Q: The target is a bacterial antitoxin, with this sequence: MRDFDDYGLKMCRFQAELFLQSKERTTCSSPIFLRRFMYSAVAKRMDREGFLFEMITQEEVMHEIICEFGESDYGKEKYSEEELYWMGYLYRYWCYTRQIGSKNLYRILKPAELRKVYYPYHSLDPAQAIERIIEAKNLSEEDYIQRGVELLREMRKSRS

The starting minibinder is: MSEESRLAMEQYSMYVQRRYEDELGDEVREAYERYRREGSDGTLRGFLNAAKRRFEEVADRMEPERRRELEELLDLGLEVFEMLMQ

A model of the two together, with the target as the first chain:
């Protein structure tokens, strides 16, 4: 696990502000924007050490996502600015401190699931919030990773 | 490799590492973390090979049922990986 430092703080604030700005600056729903961001090439660059967040603005990130996925006006649901800021901060804090990629984190914890714990968790220290989320998901995470073994056994059988 | 197969390998590798972290040790953990960060076929191969080599080093010291389970899991991962690379 990586220690949280000044660079990590700036990265978290960058992603938090990006998510907040997406409410008014994108035409698609928040769930669509968040999925697209977590799958995006820019998020993958942010996952690597040495990302130069000072060389790009949130507006430019949103433009890159449009170029990558196309324009979308699908869906109506926009999360609140407070929820979006917190979700952006928490996702990046998790990626940074536990060295997990954005795409993989999205697969483990969908935006709708994270949003559900905003009210009880948003005032907690991010590390504490993450630990509670991991603990709450341990039963489902155990089933999730066990399924991988089952799927591999099925793949071996079907090709033998 | 398909997206479904990549997801299955990710889930499988998390299972192996979580259950057998103590037996597999630090070098395998490093290989696993590289795979988790990069997600490439090369880093997956590196993890699987490192885990198998380490298993061969420690198998005689493992509890018999855990040894059998880990051996089966590593053989499974290596076999399926090679099938998917063809």
């Amino acid at each position: 696990m990586r220690d949280f430092d000044d660079y990590g703080l700036k990265m978290c604030r960058f992603q938090a502000e990006l998510f907040l700005q997406s409410k008014e600056r994108t035409t698609c729903s928040s769930p669509i924007f968040l999925r697209r961001f977590m799958y995006s090439a820019v998020a993958k660059r942010m996952d690597r050490e040495g990302f130069l967040f000072e060389m790009i603005t949130q507006e430019e990130v949103m433009h890159e996502i449009i170029c990558e996925f196309g324009e979308s006006d699908y869906g109506k649901e926009k999360y609140s600015e407070e929820e979006l800021y917190w979700m952006g901060y928490l996702y990046r804090y998790w990626c940074y401190t536990r060295q997990i990629g954005s795409k993989n984190l999205y697969r483990i914890l969908k935006p709708a699931e994270l949003r559900k714990v905003y009210y009880p968790y948003h005032s907690l220290d991010p590390a504490q919030a993450i630990e509670r989320i991991i603990e709450a998901k341990n039963l489902s995470e155990e089933d999730y990773i066990q399924r991988g073994v089952e799927l591999l056994r099925e793949m071996r059988k079907s090709r033998s | 490799m398909s997206e479904e197969s990549r997801l299955a390998m990710e889930q499988y590798s998390m299972y192996v590492q979580r259950r057998y972290e103590d037996e597999l040790g630090d070098e395998v953990r490093e290989a696993y973390e590289r795979y988790r960060r990069e997600g490439s076929d090369g880093t997956l191969r590196g993890f699987l090979n490192a885990a198998k080599r380490r298993f061969e080093e420690v198998a005689d010291r493992m509890e018999p049922e855990r040894r059998r389970e880990l051996e089966e899991l590593l053989d499974l991962g290596l076999e399926v990986f090679e099938m998917l690379m063809q």

A: The structures and effects discussed here are a model's predictions, plausible but never checked by measurement.

Q: What does Y12->E, in the binder's first helix, do?

A: It is expected to hurt, so the starting design remains the baseline. An aromatic ring gives way to a negative charge, but neither design docks convincingly, so contacts cannot explain the loss.

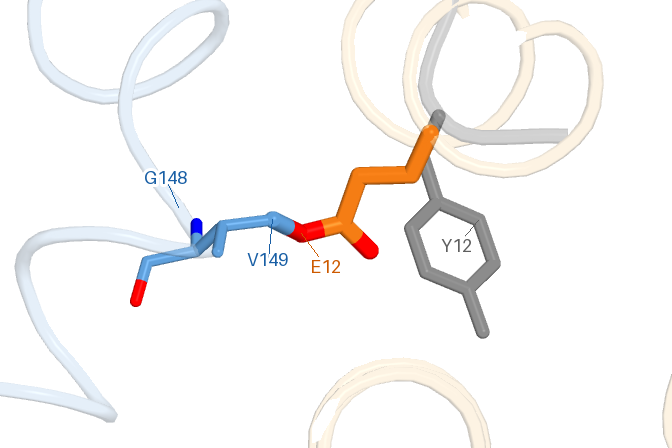
Y12->E with target G148 and V149, the old binder overlaid on the new pose, showing the old side chain in gray, the new in orange and target residues in blue. The close-ups each come from a single predicted structure, whose polar contacts are dashed; the text follows the consensus of the predictions, so the two can differ.

Q: And L7->I, in the same helix?

A: No real change is expected, and the baseline stays. One hydrophobic side chain replaces another of equal size, and the binder's placement is still uncertain.

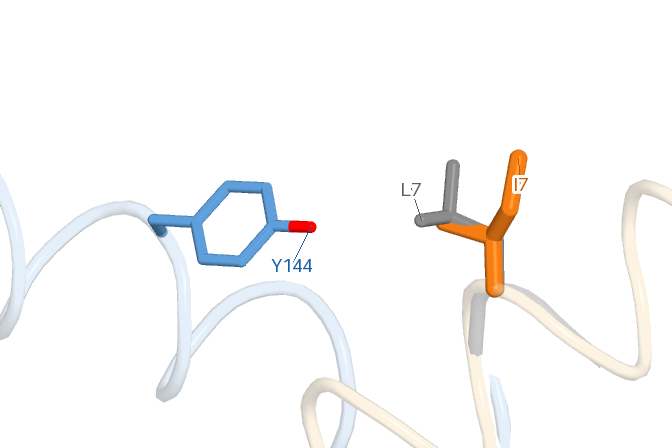
L7->I with target Y144, the old binder overlaid on the new pose.

Q: What about M83->Y, in the fourth helix?

A: It looks neutral and is not kept. Trading flexible methionine for an aromatic ring yields no reliable binding mode.

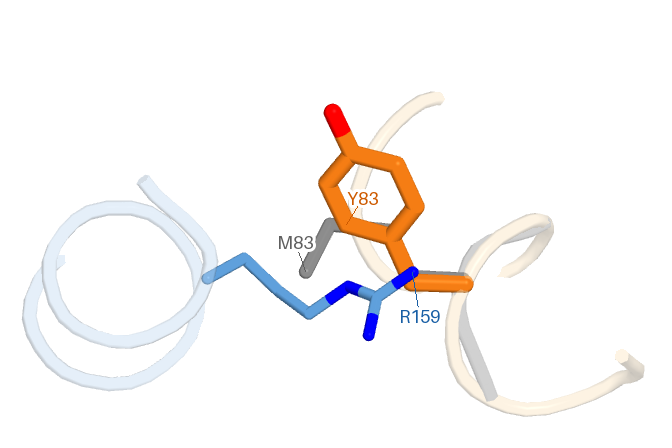
M83->Y with target R159, the old binder overlaid on the new pose.

Q: How does the first-helix mutant E10->D + Q11->R fare?

A: About level with the baseline, which stands. With a shorter acid and an added positive charge, the binder still has no dependable position on the target.

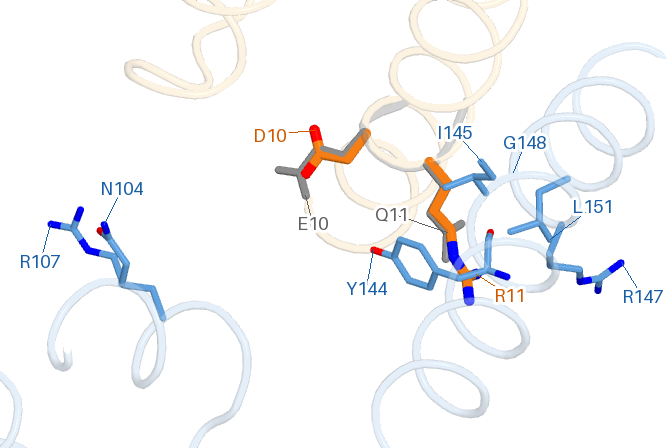
E10->D + Q11->R with target N104, R107, Y144, I145 and G148.

Q: And R36->S, in the second helix?

A: It should make little difference, so arginine stays. The small, uncharged serine leaves the docking unresolved.

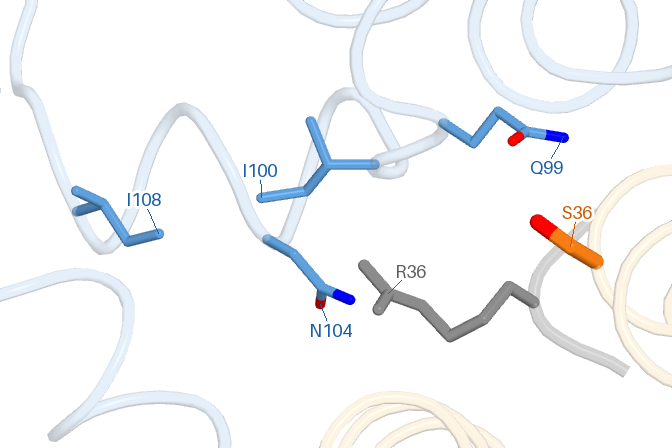
R36->S with target Q99, I100, N104 and I108.

Q: What happens with E10->V + Y12->F, in the first helix?

A: This pair is expected to help greatly, and the mutant becomes the baseline. The binder now has a well-defined pose, with its V10 against target R107 and its F12 against target V149 and L152. Both replacements remove polar groups, which plausibly suits the hydrocarbon stem of that arginine and the hydrophobic face of the target helix. Since they arrive together, neither can take the credit alone.

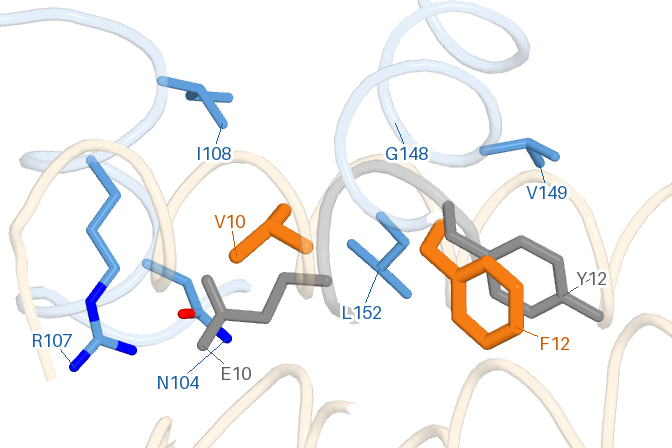
E10->V + Y12->F with target N104, R107, I108, V149 and L152.

Q: What about E72->N, in the fourth helix?

A: It is expected to hurt badly and is dropped. Binder E72 forms a salt bridge with target R153 in the baseline. Shorter, neutral asparagine cannot supply that charge pairing, which may be why the pose becomes uncertain.

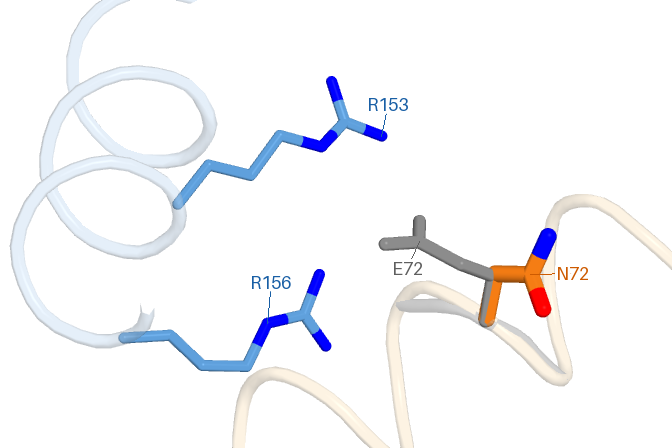
E72->N with target R153 and R156, the mutant overlaid on the earlier pose.

Q: And E4->F + L7->Y, early in the first helix?

A: Together they are expected to hurt a great deal, so neither is kept. Binder E4 only grazes target M155, while binder L7 rests on target I108. The mutant has no trustworthy placement. The bulky rings may crowd the interface, though either could be responsible.

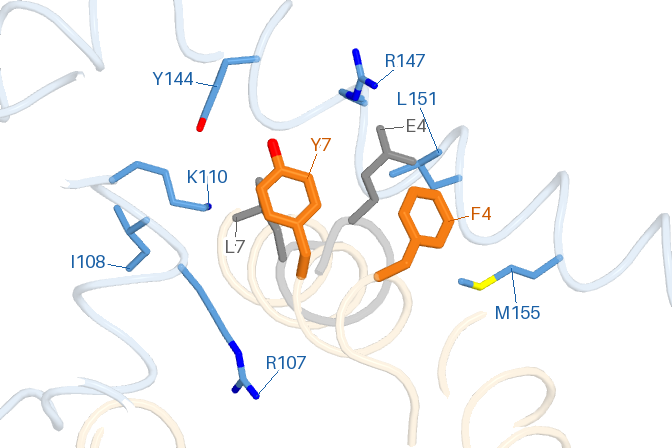
E4->F + L7->Y with target R107, I108, Y144, L151 and M155.

Q: What does Y15->K do, further along that helix?

A: Lysine is expected to help, and it joins the baseline. Binder Y15 lies against target I145, Q146 and V149. Lysine still touches target I145 and V149, hydrogen bonds to Q146 and adds a salt bridge with E142. Its long stem apparently does the ring's hydrophobic job while its charged tip finds polar partners. Elsewhere, binder A8 gains contact with target L152, and binder Q11 gains a hydrogen bond to the backbone of target G148.

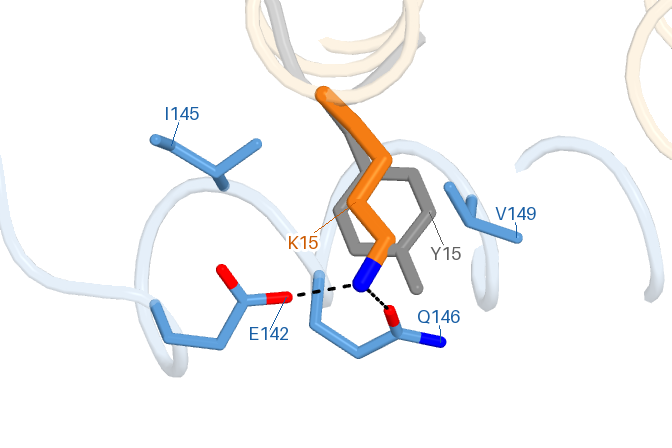
Y15->K with target E142, I145, Q146 and V149.

Q: How about E3->L + E38->V, in the first and second helices?

A: The combination is expected to hurt severely, and the baseline is unchanged. Binder E3 forms a salt bridge with target R35, as binder E38 does with target R48. Hydrophobic replacements can form neither, a likely reason the mutant no longer docks reliably. Their separate costs are unknown.

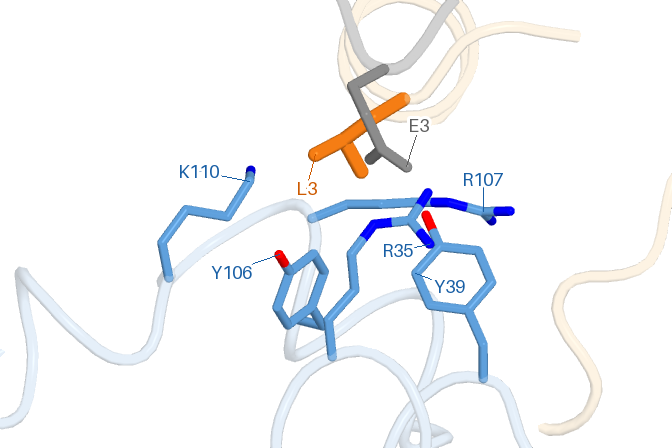
E3->L with target R35, Y39, Y106, R107 and K110, the mutant overlaid on the earlier pose.

Q: What about L76->R, in the fourth helix?

A: Arginine here is expected to hurt badly, so leucine stays. Binder L76 nestles among target L152, R153 and R156, whereas the mutant has no clear pose. It probably gives up hydrophobic packing while bringing positive charge toward the target's arginines.

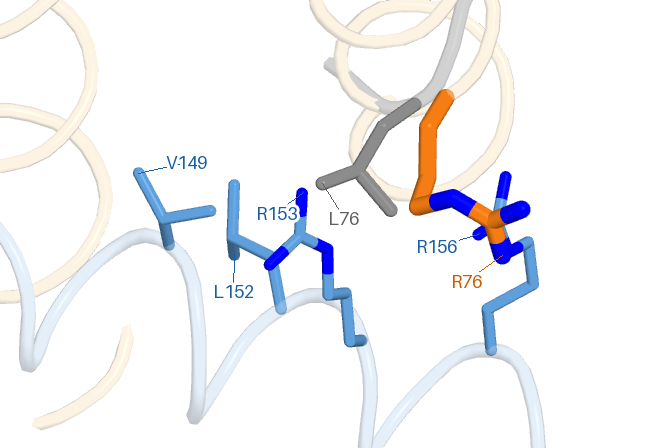
L76->R with target V149, L152, R153 and R156, the mutant overlaid on the earlier pose.

Q: And L76->Y at the same position?

A: This too is expected to hurt greatly and is discarded. Leucine's fit against target L152, R153 and R156 again gives way to uncertain docking. Tyrosine is uncharged, so repulsion cannot explain both mutants. More likely, the site prefers a compact hydrophobic side chain to a larger, more polar one.

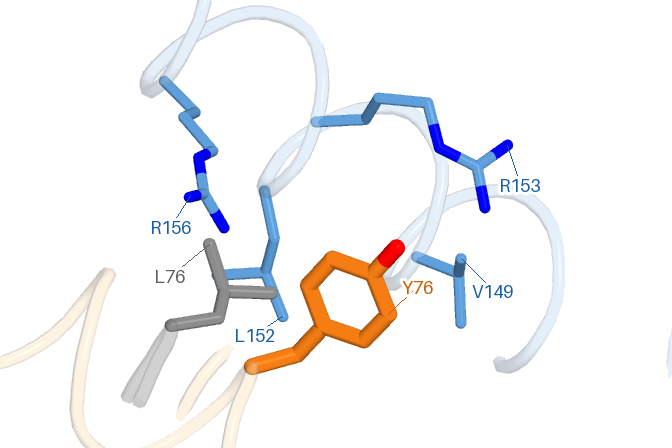
L76->Y with target V149, L152, R153 and R156.

Q: What does R6->A, in the first helix, do?

A: It is expected to help and is carried into the baseline. Binder R6 touches target R107, putting like charges close together. Alanine keeps the contact and presumably relieves the repulsion. Binder E38 also comes to rest against target K44.

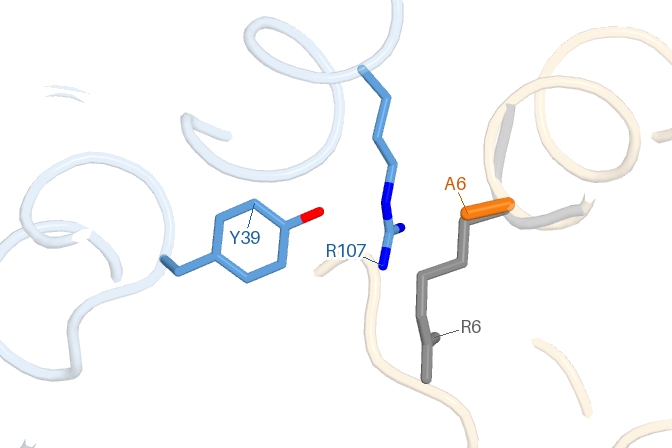
R6->A with target Y39 and R107.

Q: And the neighboring pair E4->K + S5->A?

A: The predicted effect is negligible, and neither is adopted. Binder position 4 touches target L151 with either charge, suggesting that the side chain's stem makes the contact. Binder A5 settles against target M155, which serine only brushes, but binder L84 loses its contact with that methionine. The gain and loss may cancel.

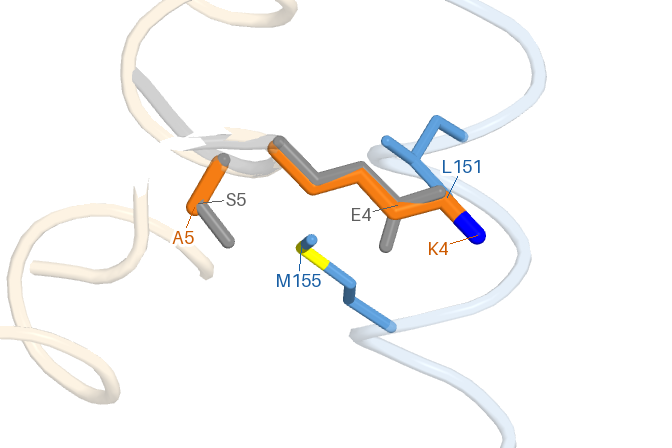
E4->K + S5->A with target L151 and M155.

Q: What about E38->D, in the second helix?

A: It comes out about even, so the baseline keeps glutamate. Binder E38 leans on target K44 and forms salt bridges with both K44 and R48. The shorter aspartate retains only the bridge to target K44, so a negative charge here may matter more than its reach.

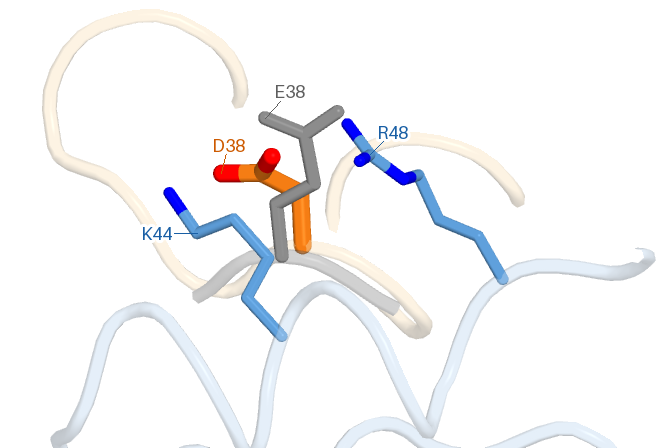
E38->D with target K44 and R48.

Q: How does R36->Q + L76->Y fare, in the second and fourth helices?

A: This mutant is expected to hurt severely and is rejected. Binder R36 touches target I100 and hydrogen bonds to the backbone of target R98, while its own backbone bonds to target G101 and N104. Glutamine keeps only the backbone bond to target G101.

The pose also shifts. Binder Y76 still touches target L152, but leaves R153 and R156 for G148 and V149, hydrogen bonding to their backbones. Binder E4 and A8 lose target L151, and A8 also loses target G148, as though tyrosine displaces the first helix. L76->Y alone is already very damaging on an earlier baseline, so it could explain this result, and the cost of R36->Q remains unknown.

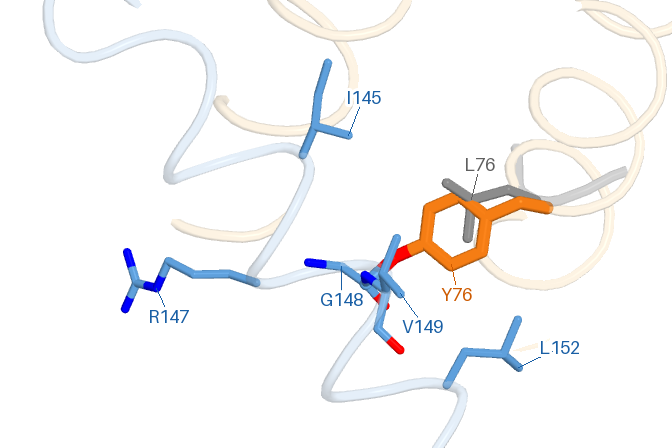
L76->Y with target I145, R147, G148, V149 and L152, the old binder overlaid on the new pose.

Q: Which design is best overall?

A: The one carrying R6->A + E10->V + Y12->F + Y15->K, which is predicted to be far better than the start and has a confidently modelled interface. Its sequence is: MSEESALAMVQFSMKVQRRYEDELGDEVREAYERYRREGSDGTLRGFLNAAKRRFEEVADRMEPERRRELEELLDLGLEVFEMLMQ

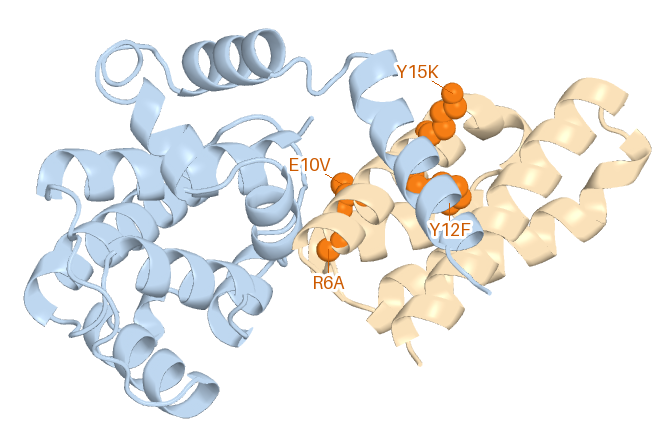
The whole final complex, with the target in pale blue, the binder in pale orange and side chains that differ from the start as orange spheres.

Q: What does this target want from a binder?

A: The predictions favor hydrophobic packing along the target helix that runs through I145, G148, V149, L152 and M155. The binder's first helix supplies A8, F12 and M14, and its fourth supplies L73, L76, V80 and L84. In the final design, binder L7 and V10 also cover target I108. Valine at binder position 10 and phenylalanine at 12 are supported as a pair, and leucine at 76 is preferred to both alternatives tried.

Around that core, they favor charges that complement the target's. Binder K15 meets target E142, while acids face the basic patches: binder E3 at target R35, and glutamate or aspartate at binder position 38 by target K44. Binder E72 also seems worth keeping, although its bridge to target R153 does not appear in the final interface. Binder E79 pairs with target R156 and R159, and binder Q11 and R36 hydrogen bond to the target's backbone, but no mutant isolates the value of these contacts.

The predictions favor a small, neutral side chain over arginine at binder position 6, beside target R107. They also argue against large polar side chains at binder position 76, aromatic rings at 4 and 7 together, and hydrophobic replacements for both acids at 3 and 38.